# Minibinder design review: Glyoxalase domain-containing protein 5

An isoleucine on a strand of Glyoxalase domain-containing protein 5, from Cunninghamellaceae, gives this minibinder a nonpolar knob to gather around. The rest of the site offers polar side chains, accessible backbone and a proline-bearing loop.

Target sequence: MKPVIKGLDHIVITVSNIKRSCSWYETMLGMNTQTFISPSDPSKTRVALLFGDQKINLHEKDMRVNPMAQHPLPGSTDLCFYTDQPVSHILKHWQNSISTNQDLCNAGRPLVLENDQHIVQRTGAHGSLTSIYIYDPDGNLIEVANRQV

Starting binder: SKLKELFLKLFKLAAKEVRENKKTSSLIKEFFDNMEEFIKKEGPGNITKKFLDIVSKSLISMIKYMIEKRGEKLSPKVQKLYKKLKKEYKKNQ

In silico complex, binder last:
Amino acid sequence: MKPVIKGLDHIVITVSNIKRSCSWYETMLGMNTQTFISPSDPSKTRVALLFGDQKINLHEKDMRVNPMAQHPLPGSTDLCFYTDQPVSHILKHWQNSISTNQDLCNAGRPLVLENDQHIVQRTGAHGSLTSIYIYDPDGNLIEVANRQV
Amino acid sequence: SKLKELFLKLFKLAAKEVRENKKTSSLIKEFFDNMEEFIKKEGPGNITKKFLDIVSKSLISMIKYMIEKRGEKLSPKVQKLYKKLKKEYKKNQ
Repeated sequence: MKPVIKGLDHIVITVSNIKRSCSWYETMLGMNTQTFISPSDPSKTRVALLFGDQKINLHEKDMRVNPMAQHPLPGSTDLCFYTDQPVSHILKHWQNSISTNQDLCNAGRPLVLENDQHIVQRTGAHGSLTSIYIYDPDGNLIEVANRQV
Repeated sequence: SKLKELFLKLFKLAAKEVRENKKTSSLIKEFFDNMEEFIKKEGPGNITKKFLDIVSKSLISMIKYMIEKRGEKLSPKVQKLYKKLKKEYKKNQ
């Protein structure tokens, strides 16, 4: 009788500029952009970010579809991604990318958190996390973490 | 057109290989199923220049993802057609 949910299939995030967001996620998180034609509206392209065997669908702020979120606001999302790459290496990559690309610099810099550190400890769904944070171009909070093995 | 011909050849062969590989992720299979549905709905001969650009870019991106991030084993014939489509797509930009 009660529903049993097995997992999160995908999410949708609303962005102010799809090309800008795709460039950011490709560079900073190593995701792949996938463009496709919407079956319900072939005159409009749809965009997703692929990573692992998962996806994030992107909607521009003015996109209207049926159904959709009631408040499709850019910058309203917190996301945590996990990775096997040491977050210290990813942090270095973020810093280097920002130093060489003005558009990435305008999105934001890695956050400085407790004890004036970028790398902090957190609790995740599967135990402890070693985490770094950054804002994407719309101000969405992006956490990237190593899970405790 | 040459772009359309390469797109259709590559799509047909890649879609077959994806469906025959039981280990291919459902995300990849869904992409090929959705694109096949679009092509059937439009008719292969009726794909306009606008849609051809979109679907060619989309197929190139998916095959790149399959090879580079998923380590998918695609046949030498698919890989050859993929390289040809990429080259022809770039010419049409």

Every structure and every effect on binding described here is computed, not measured.

The binder engages through helices 2 and 3. At the start, its F38, I54 and V55 surround that isoleucine, target I37, while its F31, S58 and M62 meet target Q34. Binder L27 and Y65 lie against target L50. All replacements are in the binder, and each mutant is built on and compared with the reference, the best design so far.

Mutant 1. As a result of N to S at position 34 and E to Q at position 72, predicted affinity increases. On helix 2, S34 grazes target I37 and P39, where asparagine has no lasting contact. Loop position 72 stays off the target, and binder S61 and R70 lose hydrogen bonds, so the contacts do not explain the gain. Both replacements carry forward.

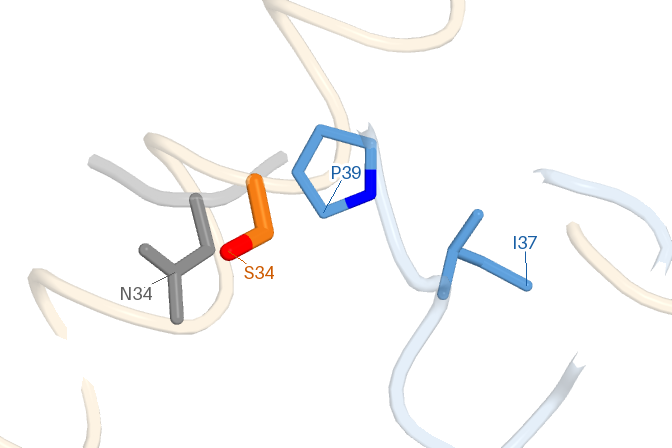
N to S at position 34, with the old side chain gray, the new one orange, and target I37 and P39 blue. The close-ups each come from a single predicted structure, whose polar contacts are dashed; the text follows the consensus of the predictions, so the two can differ.

Mutant 2. Four changes are made to the binder: E to D at position 30, E to K at 37, F to I at 38 and K to Q at 69. The predicted outcome for binding is essentially no change. Binder I38 still covers target I37, and Q69 adds hydrogen bonds to target N32 and G52. Positions 30 and 37, however, let go of target K55 and P39. Gains and losses may cancel, and the reference stands.

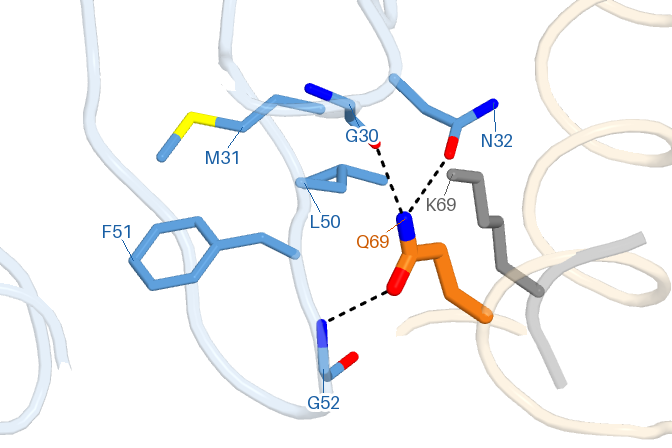
K to Q at position 69, with target G30, N32 and G52.

Mutant 3. Next to the reference, the mutant with M to Q at position 35, E to V at 42, F to Q at 51 and I to G at 67 is predicted to bind better. Where methionine only brushes target I37, Q35 hydrogen-bonds to its backbone and rests on target F36. Binder V42 settles against target P42, position 51 shifts from P42 to I37, and position 67 stays out of contact. An amide satisfying exposed backbone is a plausible contributor, though no replacement is isolated. All four are kept.

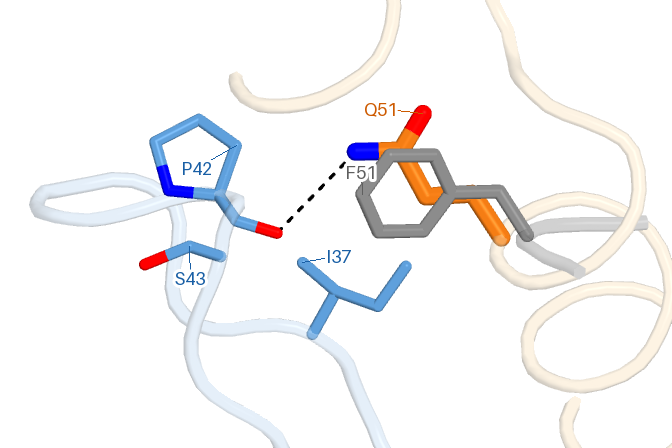
F to Q at position 51, with target I37, P42 and S43.

Mutant 4. With F to W at position 31 and Q to R at position 35, modelled affinity decreases. W31 adds a hydrogen bond to target Q34, while R35 bonds to the backbone of target T35 instead of I37. Binder S58 also loses its backbone bond to Q34. The larger side chains may disturb the fit along the strand, and neither is kept.

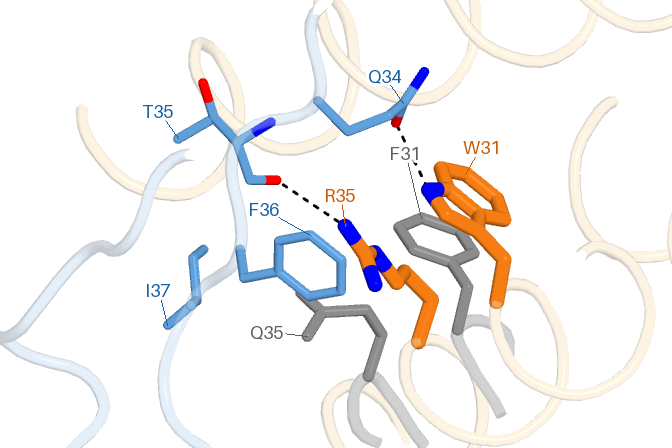
Q to R at position 35 and F to W at position 31, with target Q34 through I37.

Mutant 5. The binder receives Q to M at position 35 and R to E at position 70. The computed outcome is a steep decline in binding. Both positions lose their hydrogen bonds to target backbone, at I37 and G52 respectively. Methionine lacks glutamine's amide, and glutamate may be unwelcome near the acidic target D53. A new salt bridge from binder E30 to target K55 does not compensate, and the reference stays.

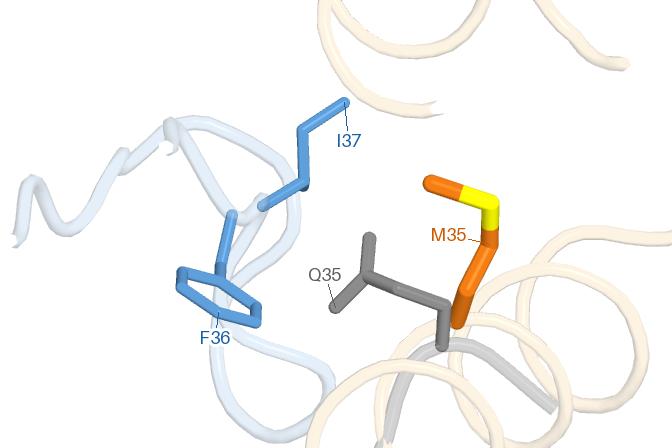
Q to M at position 35, with target F36 and I37.

Mutant 6. Against the reference, the mutant with S to N at position 34, Q to M at 35, Q to F at 51 and G to I at 67 is expected to bind far worse. All four restore starting residues. Binder N34 loosens on target P39, F51 keeps contact with target I37, and I67 remains away from the target. M35 again forfeits the I37 backbone bond, a loss shared with mutant 5 and a likely cause. The reversions are dropped.

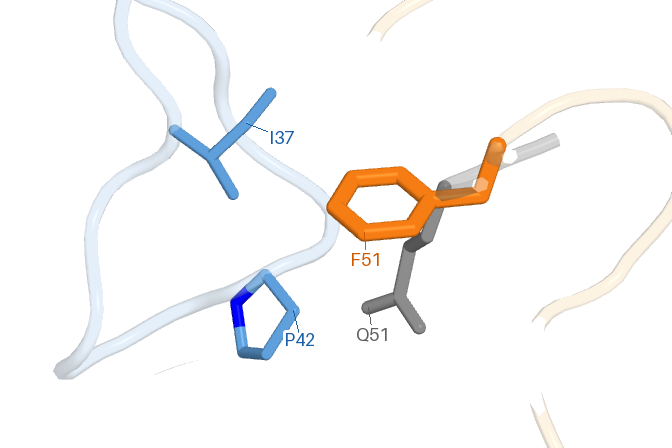
Q to F at position 51, with target I37 and P42.

Mutant 7. As a result of S to R at position 26, K to R at 29 and R to I at 70, predicted affinity rises. At the end of helix 3, I70 trades a hydrogen bond for packing against target G52, whose lack of a side chain may let a nonpolar group approach closely. R26 comes just within reach of target D9, while position 29 remains unengaged. Binder S25 and L27 gain packing on target D53 and K55, and Y65 gains a bond to the target F51 backbone. All three replacements enter the reference.

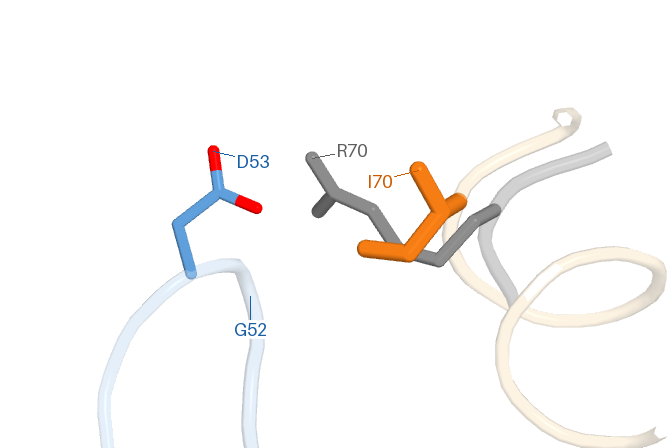
R to I at position 70, with target G52 and D53.

Mutant 8. The changes are R to S at position 26, S to W at 34, E to V at 37 and I to Q at 70. The predicted outcome is a large decline in binding. W34 spreads over target F36 and P39, and Q70 bonds to the target G52 backbone. However, S26 leaves target D9, V37 only skims P39, and binder S25 releases target D53. Added bulk at one end apparently cannot repay loosening at the other. None is retained.

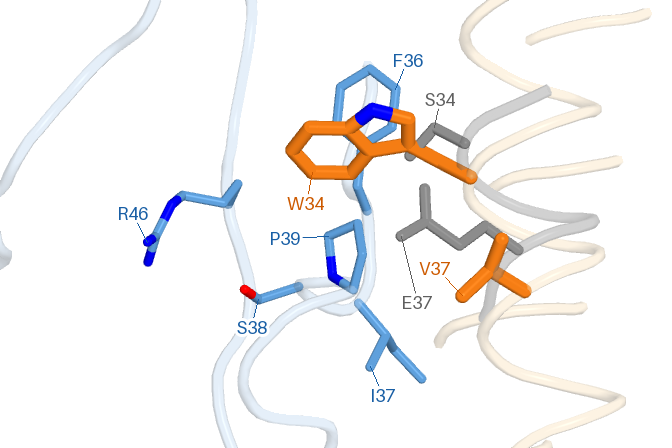
S to W at position 34 and E to V at position 37, with target F36, I37 and P39.

Mutant 9. Next to the reference, the mutant with F to R at position 31, K to P at 41 and V to M at 55 is predicted to bind far worse. It cannot be placed reliably on the target, so its contacts are unknown. In the reference, F31 lies on target Q34, K41 bonds to the target P39 backbone, and V55 touches target I37. Proline could distort helix 2, and the other replacements could upset close packing. The reference is unchanged.

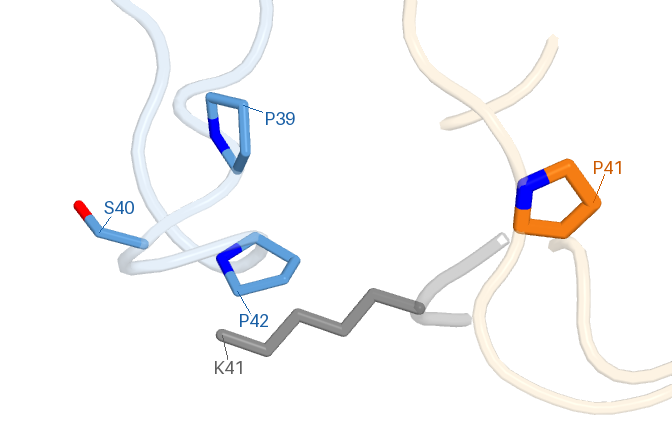
K to P at position 41, laid onto the reference pose, with target P39, S40 and P42.

Mutant 10. With E to F at position 37 and M to T at position 62, computed affinity falls sharply. F37 sits on target P39 much as glutamate does, while T62 exchanges packing on target Q34 for a hydrogen bond. Binder S25 and L27 lose target D53 and L50. Short, branched threonine may leave a gap that methionine fills, and it is also less suited to a helix. The pair is discarded.

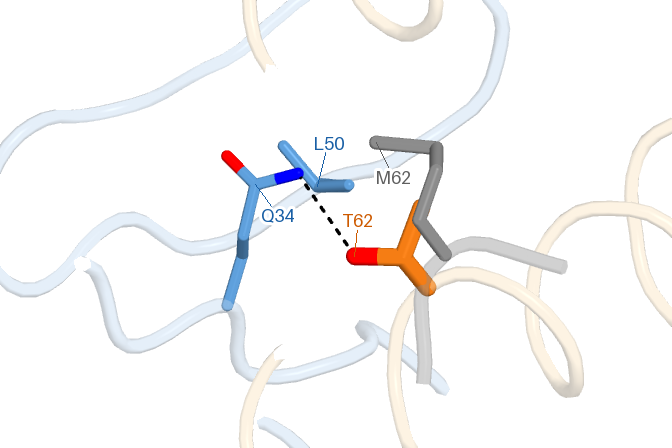
M to T at position 62, with target Q34 and L50.

Mutant 11. Two changes are made to helix 3: S to T at position 61 and Y to G at position 65. The modelled outcome is a severe drop in binding. T61, like serine, only grazes target T33 and Q34. Glycine gives up both the tyrosine's packing on target N32 and L50 and its bonds to the backbone of target F51 and G52. That loss, perhaps with a less stable helix, is the likelier explanation. Neither replacement survives.

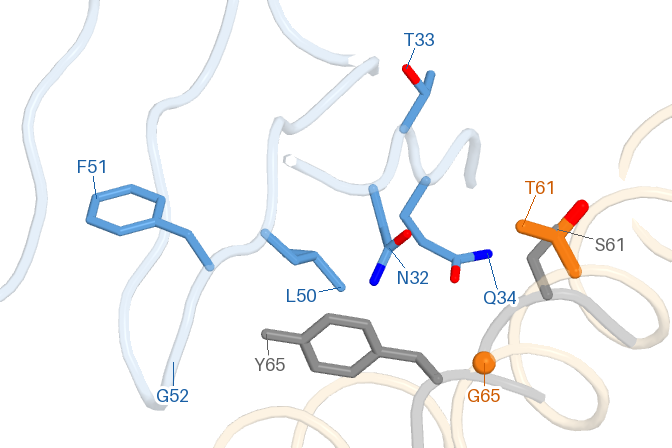
Y to G at position 65 and S to T at position 61, with target N32 through Q34 and L50 through G52.

Mutant 12. Compared with the reference, the mutant with L to N at position 27 and M to T at position 62 is expected to bind worse. N27 still touches target L50 and K55, but swaps packing on D53 and Q54 for a bond to the Q54 backbone. T62 hardly reaches target Q34, and binder S25 loses D53. Reduced nonpolar coverage may account for the decline, and the reference holds.

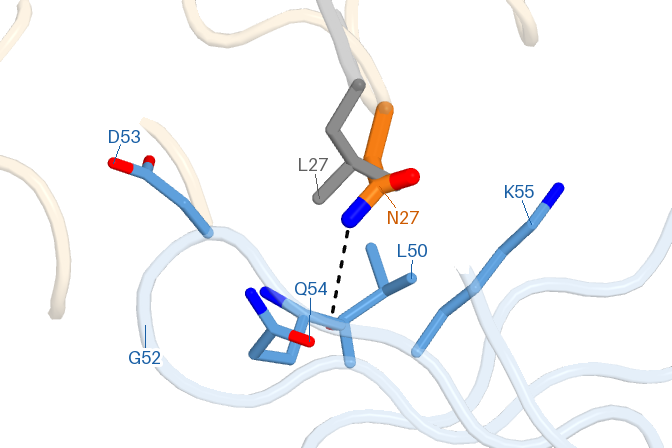
L to N at position 27, with target L50, D53, Q54 and K55.

Mutant 13. As a result of Q to Y at position 35 and V to Y at position 42, predicted affinity decreases greatly. Y42 preserves the contact with target P42. Y35 leans on target F36 and, like arginine earlier, bonds to the backbone of T35 instead of I37. Binder S58 loses its bonds to target Q34. This suggests that the location of the backbone bond matters. Both tyrosines are set aside.

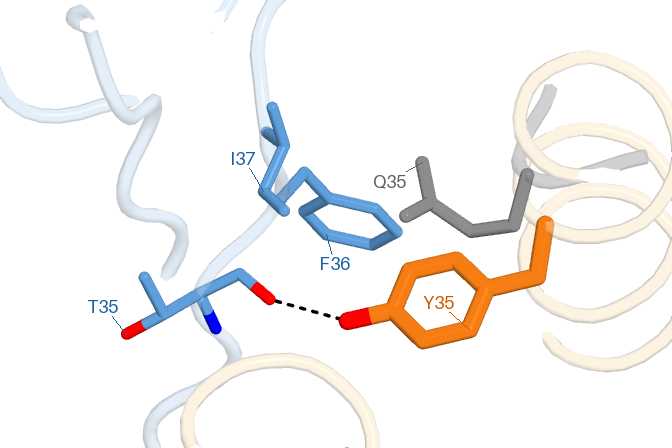
Q to Y at position 35, with target T35, F36 and I37.

Mutant 14. The binder takes Q to M at position 35 and M to Q at position 62. The computed outcome is much weaker binding. M35 once more loses the bond to target I37, and Q62 hydrogen-bonds to target Q34 in place of packing against it. Composition is unchanged, so the amide and the nonpolar chain seem better placed as they are in the reference, which stays.

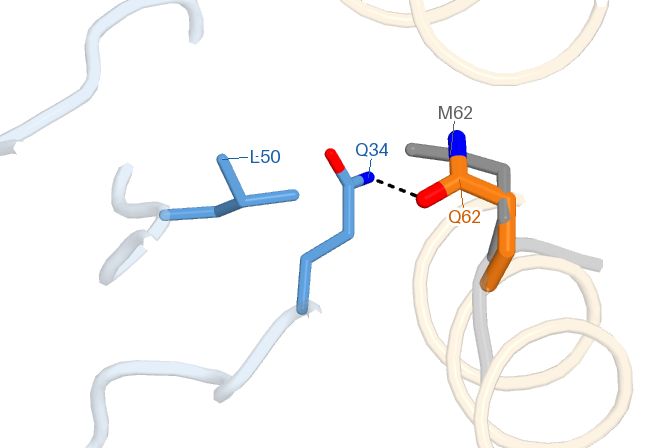
M to Q at position 62, with target Q34 and L50.

Mutant 15. Beside the reference, the mutant with L to F at position 27, E to I at 37, K to H at 41 and M to F at 62 is predicted to bind worse. F27 loses target K55, binder I37 keeps target P39, and H41 trades the P39 backbone bond for contact with target P42. F62 reaches target L50 as well as Q34. Two new rings beside L50 may crowd their neighbours, since binder S25 and F31 both lose contacts. Nothing is carried forward.

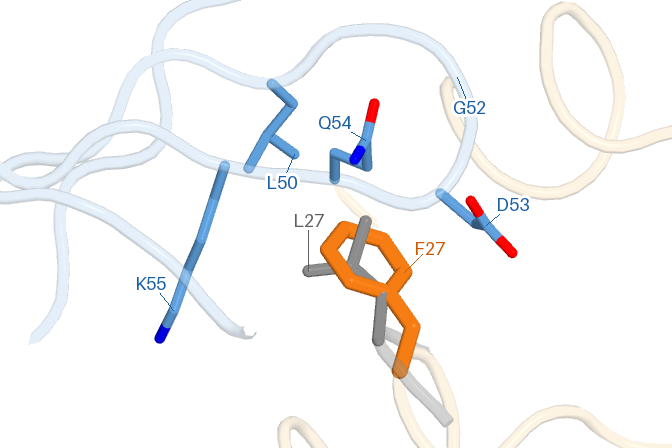
L to F at position 27, with target L50, D53, Q54 and K55.

Mutant 16. With F to Y at position 31, M to L at 62 and I to L at 70, modelled affinity roughly holds. L62 preserves methionine's packing on target Q34, while Y31 and L70 touch target Q34 and G52 more lightly than their predecessors. These conservative replacements appear to be tolerated together, but they do not displace the reference.

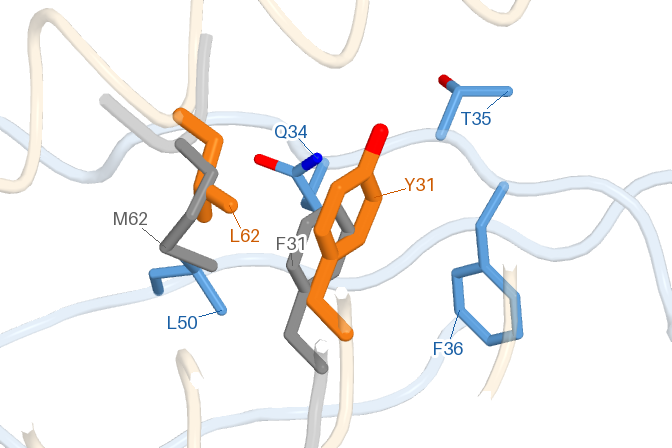
M to L at position 62 and F to Y at position 31, with target Q34, F36 and L50.

Mutant 17. Two changes are made to the binder: F to Y at position 31 and S to N at position 61. The predicted outcome for binding is an improvement. Y31 rests on target Q34 as phenylalanine does, and N61, like serine, only brushes target T33 and Q34. The contacts do not explain the gain, and neither replacement is tested alone. Both are kept.

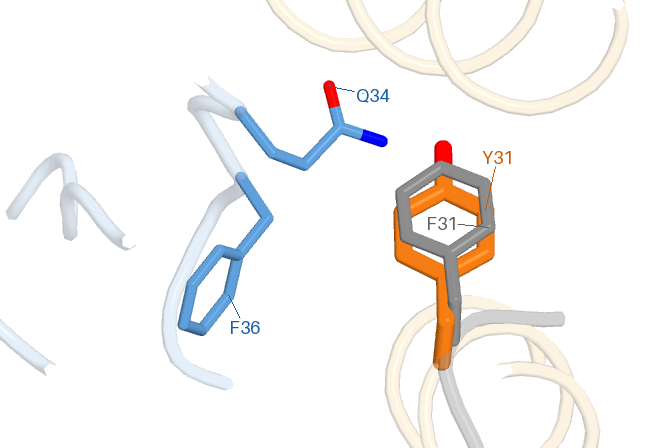
F to Y at position 31, with target Q34 and F36.

Mutant 17 is the best design overall, combining the replacements from mutants 1, 3, 7 and 17. It is predicted to bind far better than the starting binder, and its interface is modelled with confidence.

Final binder: SKLKELFLKLFKLAAKEVRENKKTSRLIREYFDSQEEFIKKVGPGNITKKQLDIVSKSLINMIKYMGEKIGQKLSPKVQKLYKKLKKEYKKNQ

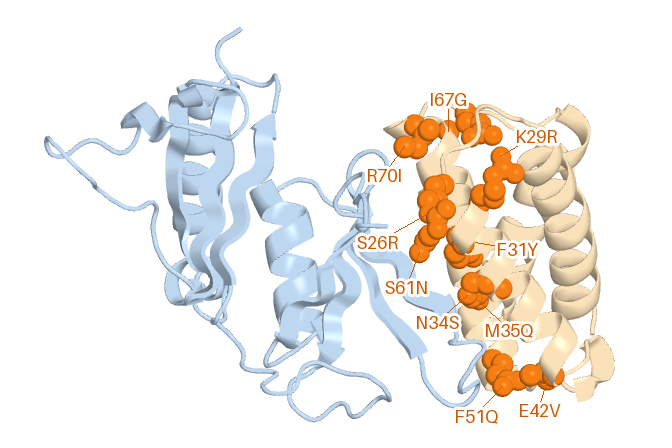
The whole final complex, with the target pale blue, the binder pale orange, and side chains that differ from the start as orange spheres.

For this target, the predictions favor nonpolar packing combined with well-placed hydrogen bonds to its backbone. Around target I37, that means nonpolar side chains at binder positions 38, 54 and 55, with glutamine at 35 to reach the backbone. Binder K41 and Q51 bond to the backbone of the adjoining proline loop, and V42 lies against it. Over target Q34, the favored set is an aromatic ring at binder position 31, a small hydrogen-bonding serine at 58, and methionine or leucine at 62.

Around target L50 through K55, the predictions favor leucine at binder position 27, tyrosine at 65 for both packing and hydrogen bonding, and an aliphatic residue at 70. In the final model, binder S25 bonds to target D53, R26 forms a salt bridge with target D9, and K69 bonds to target G30 and N32.

The mutants with weaker predicted binding argue against methionine, arginine or tyrosine at binder position 35, polar or aromatic residues at 62, asparagine or phenylalanine at 27, glycine at 65, proline at 41 and glutamate at 70. Each preference is an inference, because every mutant carries several replacements. A new hydrogen bond or salt bridge often appears in a mutant that fares worse, so it should be weighed against the contacts lost across the rest of the interface.